Matching a mixed-charge helix and loop: substitutions in an antibody Fv against an NTF2-family protein

The chemical problem here is a surface that never settles on one character. Acidic and basic side chains sit close together along the target's helices, with small alanines and a methionine between them, and nearby loops add a lysine, asparagines and glycines. A binder has to answer each charge with a suitable partner, yet stay slim wherever the two surfaces come close. A side chain that suits one spot may be a poor choice a few residues away.

The target is a bacterial protein of the nuclear transport factor 2 family, and the binder is an antibody Fv, made of a VH and a VL chain. Every structure and every binding change described here comes from a computer model's prediction; none was measured at the bench. Residues are numbered sequentially along each chain as shown, not by an antibody numbering scheme.

Target sequence: MYKIITFLFVLMAFTVNLSAKPATNADLIKSNVIAMWAAVEKGDVEEYLKYVHDDYTVFGESDTYLQSGKDKERASYADYLMRAKNVRTFMHQPEFHIRGNTAWMTYYWTDSGTINGERFTSRGKSTRIFVKENGQWLCIHGHFTAVE

Starting design: VH: DVQLQESGPSLVKPSQTLSLTCSVTGDSVSFYGWSWIRKFPGNRLEYMGYVSSSGKTYYNPSLKSRISITRDTSKNQYYLDLNSVTTEDTATYYCANGNLEYWGQGTLVTVSA VL: DIVLTQSPATLSVTPGNSVSLSCRASQSIEDLLHWYQQKSHESPRLLIKYASERVSGIPSRFSGSGSGTDFTLSINSVETEDFGMYFCQQDMLDPLTFGGGTKLEIK

Backbone model:
């Protein structure tokens, strides 16, 4: 099946030609966060955890205290996804700060879903910290703040 | 490869407590939520409740305070206790994971004097 | 509680023919409707989740459709291994509830 590949190729070639460089560390980190959210939206907790460092810690938007460990993160998302259905999350205005093998990013997010028959929508802001180990950027810390 | 297996008595007398065990292999009981479901004679299915990955419980209001779901993470098992049973509690009991994708084989429990 | 009403209660079909099974909810459950098959002496087997998403390993002759209150499980060209009970289940409100089932049997 031969399609209008020339149009797509021209657009892709123009974009690639302007950027003339491999994916940046910021591109890789953003891709990882998007993949993490895609996994959550599919209910795939183990796929989400592939991007999470063993030493992960988080201040979640509803947490009074710091949550520590990959196993606790697994349990937290399993509890959430047992209750929340049709979850969708969008990232806004990401900014990246790379310092060698350490990085942090800030962004705003909006999400929606259904819990026990009620639609929810929420928005917030987050900081995530990443470390690069064995060629891979892993999320080692998150801080989530809900915004009204 | 999650597998669930129910075990416990097949016969219980009225007014006693029905106690069942679900043994889980291929995953940790502490990582996910786990459910109990029963099927009455006549093919009616009833969701009984769950224990979440953090240890929180939900029980169907139809069972009120008669039901308890607990777990033992060191044995990788979770449990059903149903108090004060009557003949109307005769059913096949299933354990299953939280999203009801993987089910045990079921165990028939008869409540009879 | 959300009541799921399945119809017909029994459906007799000659293998090779196609059938549709109905599930109606007492209130909107969006797409939070799942379909199970249970053959004699077996545990329930999840076929379709979220009204229309076929579970990995389920034959393509099974399909689901609908949203809101009206849902359909379709079996295209029924095979002899398809006979048994079919249940719908809602995942919208606690407690989770099941339909009364449709028995699919050989005509």
């Amino acid at each position: 099946m031969y399609k209008i590949i020339t149009f797509l190729f021209v657009l892709m070639a123009f974009t690639v030609n302007l950027s003339a460089k491999p994916a940046t560390n910021a591109d890789l980190i953003k891709s990882n966060v998007i993949a993490m959210w895609a996994a959550v939206e599919k209910g795939d907790v183990e796929e989400y955890l592939k991007y999470v460092h063993d030493d992960y810690t988080v201040f979640g938007e509803s947490d009074t205290y710091l949550q520590s460990g990959k196993d606790k993160e697994r349990a937290s998302y399993a509890d959430y996804l047992m209750r929340a259905k049709n979850v969708r999350t969008f990232m806004h205005q990401p900014e990246f700060h790379i310092r060698g093998n350490t990085a942090w990013m800030t962004y705003y997010w909006t999400d929606s879903g259904t819990i026990n028959g009620e639609r929810f929508t929420s928005r917030g802001k987050s900081t995530r910290i990443f470390v690069k180990e064995n060629g891979q950027w892993l999320c080692i810390h998150g801080h989530f703040t809900a915004v009204e | 490869d999650v597998q669930l297996q129910e075990s416990g008595p097949s016969l219980v007398k009225p007014s006693q407590t029905l106690s069942l065990t679900c043994s889980v292999t291929g995953d940790s009981v502490s990582f996910y939520g786990w459910s109990w479901i029963r099927k009455f004679p006549g093919n009616r299915l009833e969701y009984m409740g769950y224990v979440s990955s953090s240890g929180k419980t939900y029980y169907n209001p139809s069972l009120k305070s008669r039901i308890s779901i607990t777990r033992d993470t060191s044995k990788n098992q979770y449990y059903l206790d149903l108090n004060s049973v009557t003949t109307e509690d005769t059913a096949t009991y299933y354990c299953a994971n939280g999203n009801l994708e993987y089910w045990g084989q079921g165990t028939l429990v008869t409540v009879s004097a | 509680d959300i009541v799921l009403t399945q119809s017909p209660a029994t459906l007799s079909v000659t293998p090779g023919n196609s059938v549709s099974l109905s599930c109606r909810a007492s209130q909107s459950i969006e797409d939070l409707l799942h379909w199970y098959q249970q053959k004699s002496h077996e545990s329930p087997r999840l076929l379709i989740k979220y009204a229309s998403e076929r579970v990995s390993g389920i034959p393509s002759r099974f399909s689901g459709s609908g949203s809101g209150t009206d849902f359909t499980l379709s079996i295209n060209s029924v095979e002899t291994e398809d006979f048994g009970m079919y249940f719908c289940q809602q995942d919208m409100l606690d407690p989770l509830t099941f339909g009364g089932g449709t028995k699919l049997e050989i005509k």

In the starting model, VH covers the helices. Its Phe31 lies against target Asp71 and Arg74, Tyr32 hydrogen-bonds to target Glu46, Tyr50 touches target Met82, and Ser52, Ser53 and Ser54 gather around target Asp79. VL takes the loop side: Asp31 hydrogen-bonds to target Asn86, Leu32 and Asp91 meet target Lys85, Met92 and Leu93 line the strand and loop around target Thr114, Asn116 and Gly117, and Asp94 forms a salt bridge with target Arg83.

The first round is VH Tyr32Arg, in CDR-H1. It is predicted to boost binding, so it becomes the best design so far. Tyr32 hydrogen-bonds to target Glu46 and rests on target Ala78; Arg32 forms a salt bridge with Glu46 instead. The likely benefit is a positive charge facing a negative one, even though Arg32 also comes near target Arg74 and VH Ser54 loses a hydrogen bond to target Asp79.

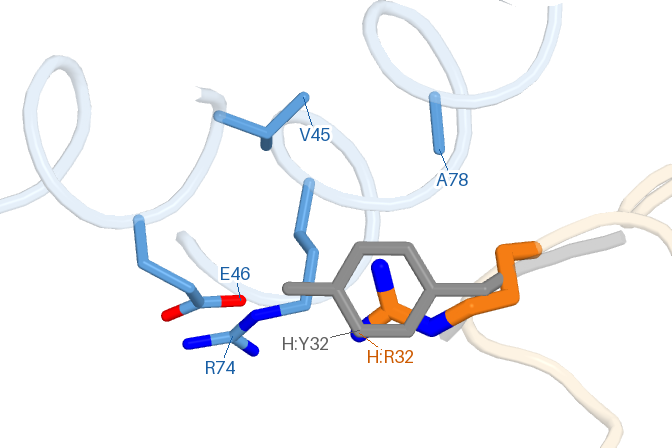
Close-up of VH Tyr32Arg with target residues Val45, Glu46, Arg74 and Ala78; the old side chain is gray, the new one orange and the target's residues blue. In every panel, a dashed line is a polar contact in that particular model; some don't hold up in repeat predictions, and the text doesn't count them.

Next comes a pair, VH Ser53Tyr + VL Asp94Asn, in CDR-H2 and CDR-L3. Predicted affinity decreases sharply, and the best design so far stays as it is. Ser53 is tucked against target Ala75 and hydrogen-bonds to both Ala75's backbone and Asp79, while VL Asp94 pairs with target Arg83 and also contacts Asn116. The model can't place the variant reliably, so its new contacts are unknown. Tyrosine's bulk and the loss of aspartate's charge are both plausible causes, and this round can't separate them.

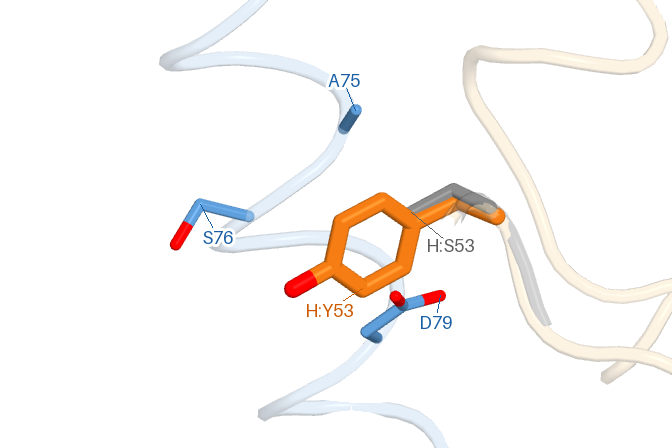
Close-up of VH Ser53Tyr, laid onto the earlier design's pose, with target residues Ala75, Ser76 and Asp79.

Another pair follows, both in VL: Asp31Asn + Tyr50Arg, in CDR-L1 and CDR-L2. The predicted effect is positive, and both substitutions are carried forward. Asn31 keeps the hydrogen bond to target Asn86 that Asp31 made. Tyr50 only grazes target Lys85, whereas the side chain of Arg50 reaches the backbone of target Lys42 with a hydrogen bond. That new polar contact may help, but the two changes arrive together, so neither can claim the gain.

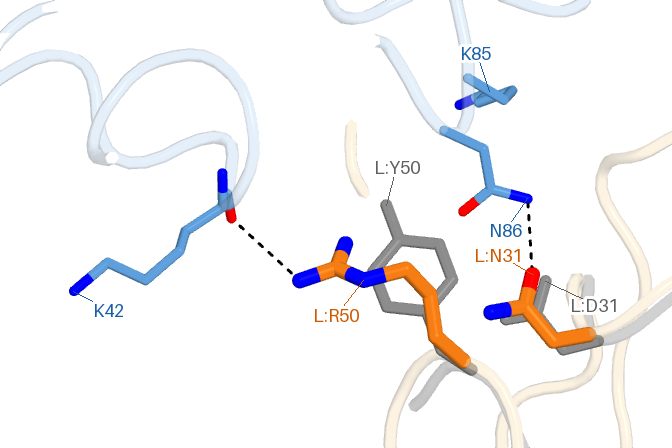
Close-up of VL Asp31Asn and Tyr50Arg with target residues Lys42, Lys85 and Asn86.

VH Ser52Asp, in CDR-H2, is the next substitution. It is predicted to boost binding and joins the best design so far. This one is puzzling: Ser52 has only slight contact with target Asp79, and Asp52 now lies against that same acidic residue, where like charges should repel. Elsewhere, VH Tyr50 picks up contact with target Arg83, while VH Ser54 loses its backbone hydrogen bond to Asp79. These contacts don't really explain the predicted gain.

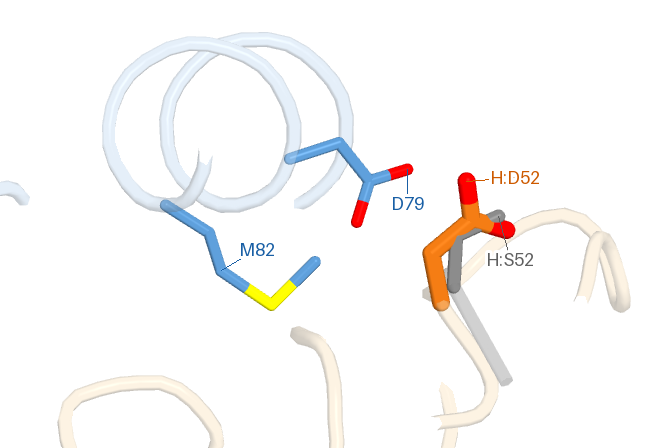
Close-up of VH Ser52Asp with target residues Asp79 and Met82.

The following round joins VH Ser30Met + VL Asp94Leu, in CDR-H1 and CDR-L3. Predicted binding diminishes, and neither change is kept. VH residue 30 has only a marginal contact with target Ala75, as serine or as methionine. At VL 94, leucine retains the backbone hydrogen bond to target Asn116 but has no charge with which to hold target Arg83. The lost salt bridge is the likelier cause, though the pairing leaves that unproven.

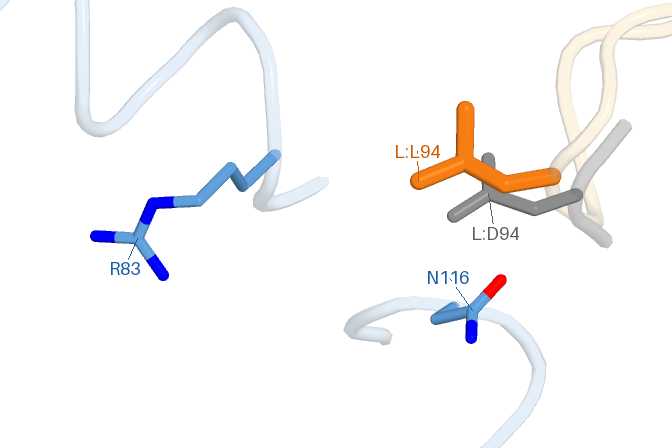
Close-up of VL Asp94Leu with target residues Arg83 and Asn116.

VL Leu32Phe, in CDR-L1, swaps one nonpolar side chain for a larger, aromatic one. Predicted affinity decreases by a large margin, so Leu32 stays. Phe32 actually touches more of the target, reaching Asn86 as well as Lys85. Yet VL Asn31 loses its hydrogen bond to Asn86, VL Asp91 no longer lies against Lys85, and VH Tyr50 loses Arg83. The extra bulk probably disturbs its neighbors.

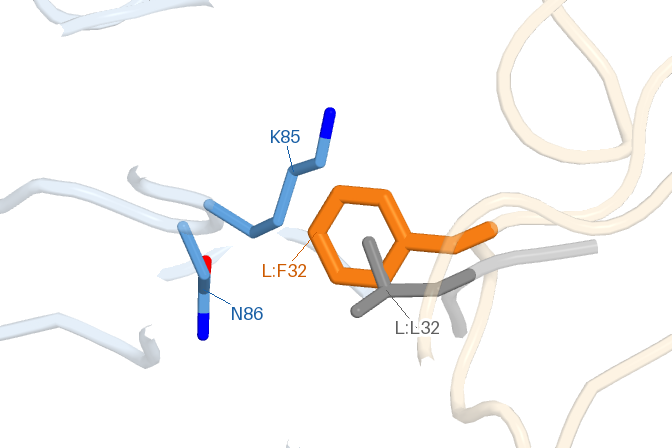
Close-up of VL Leu32Phe with target residues Lys85 and Asn86.

Now VH Phe31Thr, in CDR-H1. It is predicted to diminish binding severely, and the best design so far is unchanged. Thr31 still meets target Asp71 and Arg74, as Phe31 does, so the list of neighbors hides the difference. Threonine is smaller and not aromatic, and probably covers less of them. Target Arg83 also loses its contacts with VH Tyr50 and VL Asp94, while VL Glu30 gains a salt bridge with target Arg119.

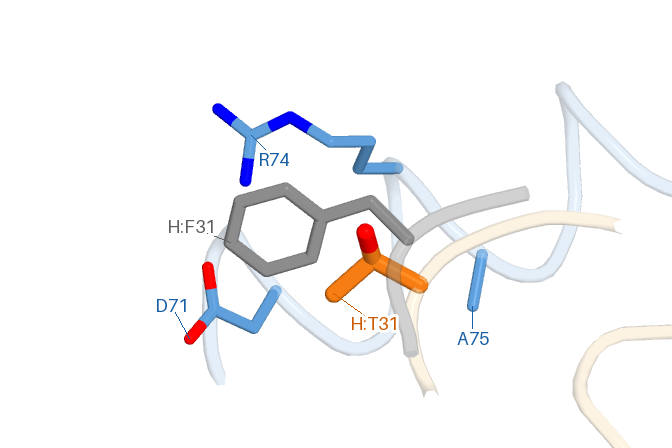
Close-up of VH Phe31Thr with target residues Asp71, Arg74 and Ala75.

VL Asp91Arg, in CDR-L3, reverses a charge. The predicted effect is strongly negative, and the substitution is dropped. Asp91 forms a salt bridge with target Lys85; Arg91 puts a second positive charge beside it. Repulsion in place of attraction is the natural inference. VH Tyr50 also loses its contact with target Arg83.

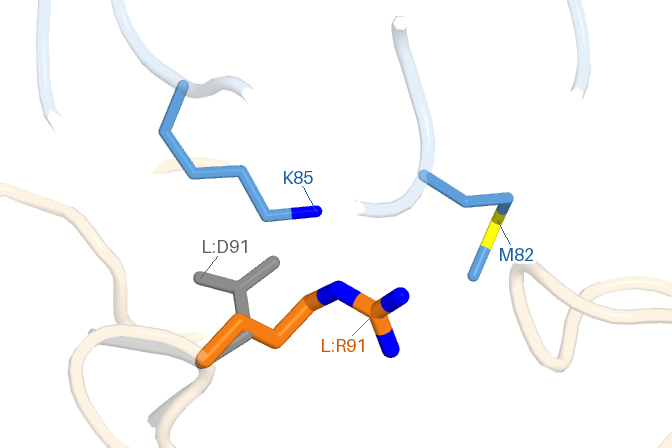
Close-up of VL Asp91Arg with target residues Met82 and Lys85.

A further pair is VH Phe31Tyr + VL Asn31Ser, one in CDR-H1 and one in CDR-L1. Predicted affinity decreases, and the best design so far stands. Tyr31 keeps the contacts of Phe31 with target Asp71 and Arg74. Ser31 has no steady contact with the target, so the hydrogen bond to Asn86 is gone, despite a new salt bridge between VL Glu30 and target Arg119. The shorter serine looks the likelier culprit, but this pair alone can't settle it.

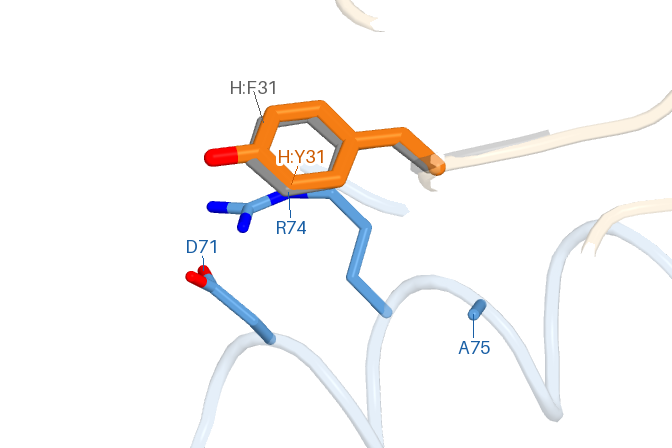
Close-up of VH Phe31Tyr with target residues Asp71, Arg74 and Ala75.

VH Asp52Lys + VL Asp94Tyr, in CDR-H2 and CDR-L3, removes two acids at once. Together they are predicted to diminish binding greatly, and both are discarded. Lys52 still lies against target Asp79, now with an opposite charge. Tyr94 gives up the salt bridge with target Arg83 and the contacts with Asn116, and its side chain hydrogen-bonds to the backbone of Met82 instead. The whole pose shifts too, so the drop can't be pinned on either position, though losing the partner of Arg83 probably matters.

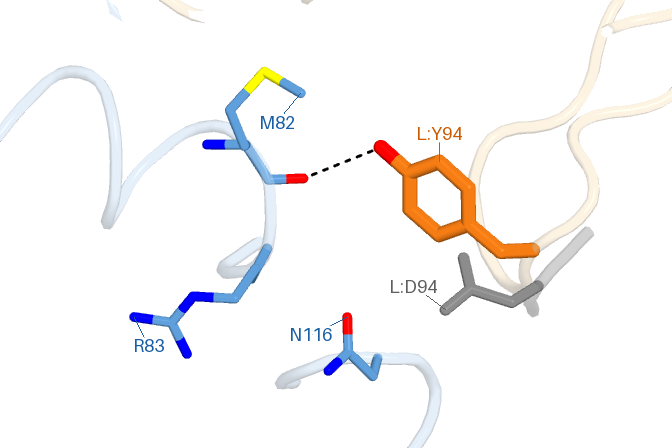
Close-up of VL Asp94Tyr with target residues Met82, Arg83 and Asn116.

VH Gly98Glu, in CDR-H3, puts a long acidic side chain where there was none. Predicted affinity decreases sharply, and Gly98 is retained. The glycine makes only slight contact with target Met82; Glu98 presses against it, and the binder's pose shifts. A plausible reading is that there is little room here for a larger side chain, and a charge gains nothing from a nonpolar methionine.

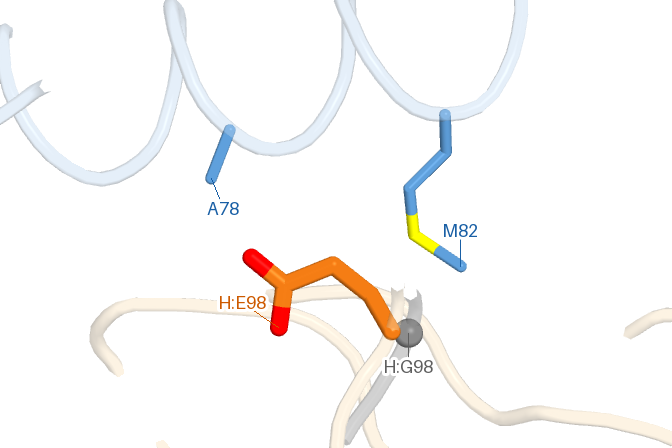
Close-up of VH Gly98Glu with target residues Ala78 and Met82.

VH Ser53Asp returns to CDR-H2, this time alone. The predicted effect is strongly negative, and serine remains. Ser53 lies on target Ala75 and hydrogen-bonds to Asp79 through both its backbone and its side chain. With Asp53 the model finds no pose it can trust, so new contacts can't be described. Aspartate is larger than serine, which may be enough to upset a close fit.

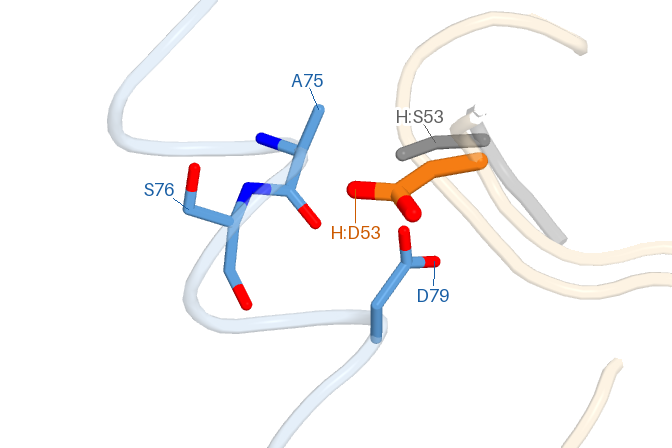
Close-up of VH Ser53Asp, laid onto the earlier design's pose, with target residues Ala75, Ser76 and Asp79.

VH Ser53Lys tries the opposite charge at the same position. It too is predicted to diminish binding heavily, leaving the best design so far as it was. On charge alone, lysine near target Asp79 sounds attractive, but again no dependable pose emerges. Since acid and base both fare badly in the model, size is a better guess than charge: each is bulkier than serine.

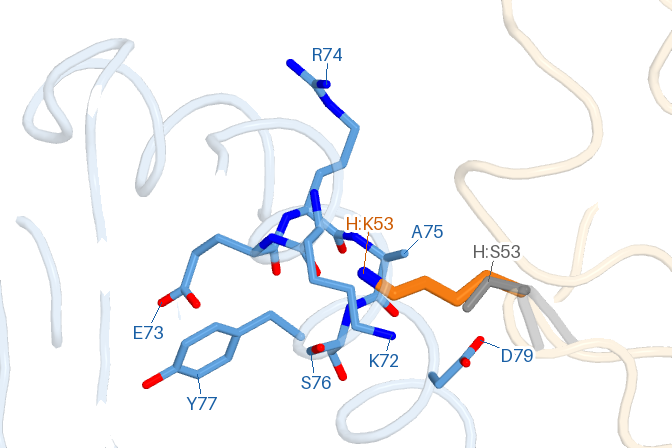
Close-up of VH Ser53Lys, laid onto the earlier design's pose, with target residues Lys72, Glu73, Arg74, Ala75, Ser76, Tyr77 and Asp79.

VL Leu32Asp, in CDR-L1, offers an acid close to target Lys85. Predicted affinity nevertheless decreases sharply, and Leu32 is kept. Leucine rests against Lys85, while the aspartate variant can't be placed with confidence. An opposite charge evidently doesn't make up for the change in the model. Perhaps the position needs a side chain that is nonpolar, as aspartate isn't, and compact, as phenylalanine isn't.

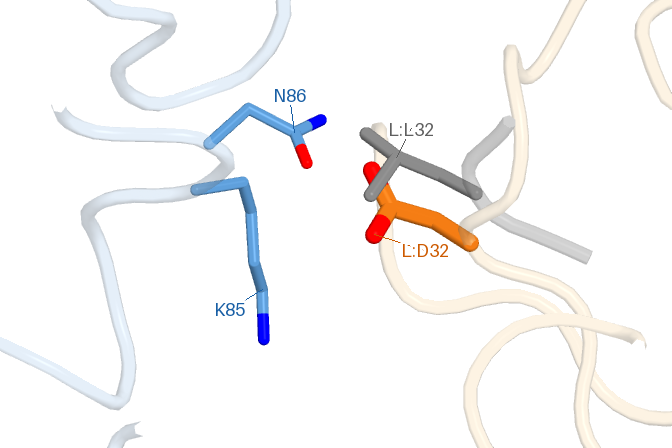
Close-up of VL Leu32Asp with target residues Lys85 and Asn86.

VH Arg32Val, in CDR-H1, replaces a charged side chain with a small nonpolar one. It is predicted to diminish binding greatly, so Arg32 stays. The salt bridge with target Glu46 disappears, and Val32 manages only a faint contact with target Ala78. Relief from nearby Arg74 doesn't compensate in the model; losing the partner for Glu46 is the probable reason.

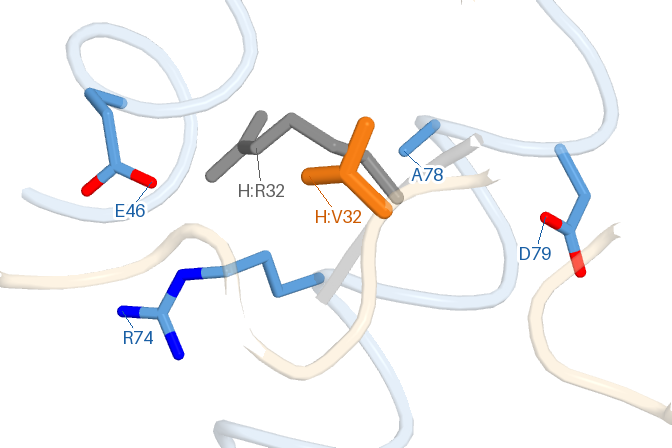
Close-up of VH Arg32Val with target residues Glu46, Arg74, Ala78 and Asp79.

VL Asn31Ala, in CDR-L1, is a single trimmed side chain. Predicted binding decreases, and Asn31 is retained. Ala31 can't replace the hydrogen bond to target Asn86 and makes no steady contact of its own. With nothing else changed, this supports the idea that a polar side chain able to reach Asn86 is useful here.

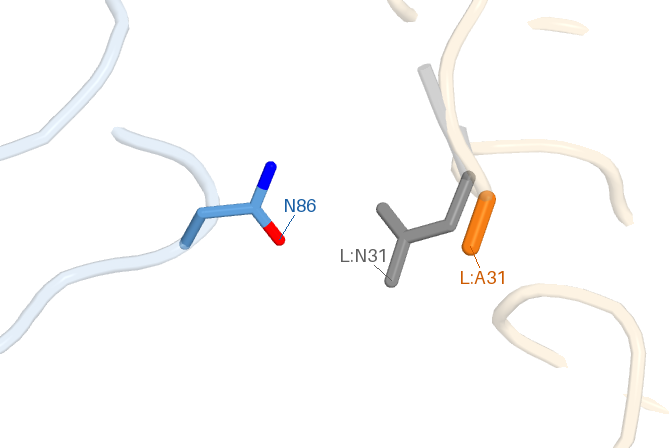
Close-up of VL Asn31Ala with target residue Asn86.

VH Arg32Asp + VL Ala51Gly spans CDR-H1 and CDR-L2. The predicted effect is strongly negative, and the best design so far is untouched. Asp32 loses the salt bridge with target Glu46, keeping only a slight contact with Ala78, and it brings a negative charge to an acidic neighborhood. VL residue 51 has no steady target contact before or after. VH Phe31, VH Tyr50 and VL Asp94 also lose contacts with target arginines. Position 32 is the likelier source, though the pair doesn't prove it.

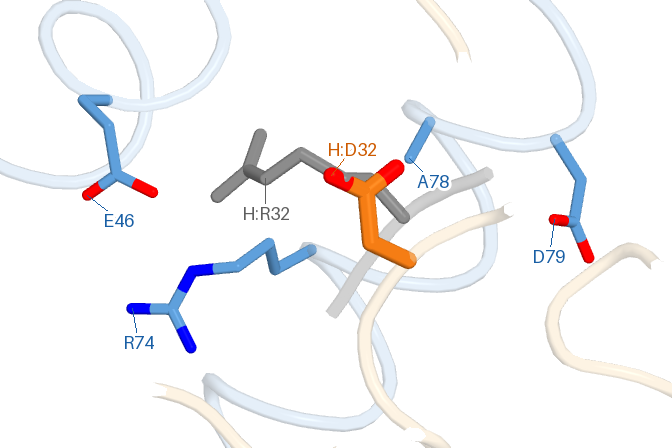
Close-up of VH Arg32Asp with target residues Glu46, Arg74, Ala78 and Asp79.

The overall best design therefore carries VH Tyr32Arg + Ser52Asp and VL Asp31Asn + Tyr50Arg, and its predicted affinity is far higher than that of the starting design.

Final design: VH: DVQLQESGPSLVKPSQTLSLTCSVTGDSVSFRGWSWIRKFPGNRLEYMGYVDSSGKTYYNPSLKSRISITRDTSKNQYYLDLNSVTTEDTATYYCANGNLEYWGQGTLVTVSA VL: DIVLTQSPATLSVTPGNSVSLSCRASQSIENLLHWYQQKSHESPRLLIKRASERVSGIPSRFSGSGSGTDFTLSINSVETEDFGMYFCQQDMLDPLTFGGGTKLEIK

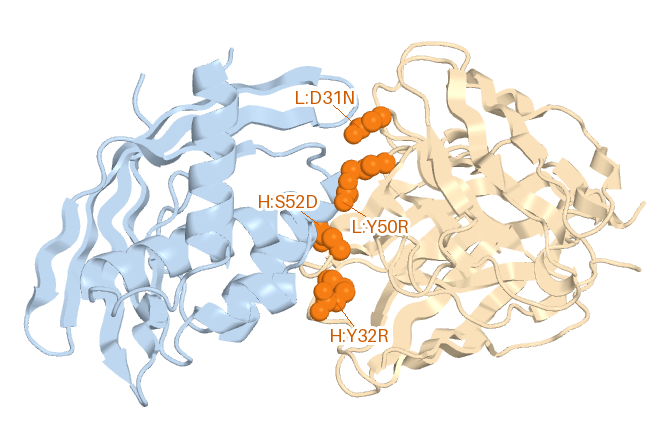
The whole final complex, with the target pale blue, the binder pale orange, and the side chains that differ from the start shown as orange spheres.

What does this target want from a binder? The predictions favor matching its charges one at a time. VH 32 should be positive to pair with target Glu46: arginine is predicted to beat tyrosine, and valine and aspartate both fare far worse, the latter alongside another change. VL 91 should stay acidic for target Lys85. VL 94 seems to want an acid for target Arg83, but every test there came with a second substitution, so that lesson is less certain.

Shape matters as much. VH 53 should remain a small serine beside target Ala75 and Asp79, since tyrosine, aspartate and lysine all go with large predicted losses. VL 32 favors leucine over both a bulkier aromatic and an acid, and VH 98 favors glycine over glutamate. VH 31 favors phenylalanine over threonine; tyrosine keeps the contacts, but was tried only with a harmful-looking partner change. VL 31 needs a polar side chain that reaches target Asn86, as asparagine does.

Two lessons stay open. Aspartate at VH 52 is predicted to help despite sitting near target Asp79, for no clear reason. Arginine at VL 50 came in with Asn31, and its contact with Lys42 isn't among those of the final model, so its own value is unknown. Above all, the predictions advise against adding bulk at the tight spots, reversing a paired charge, or judging a substitution by its number of contacts alone.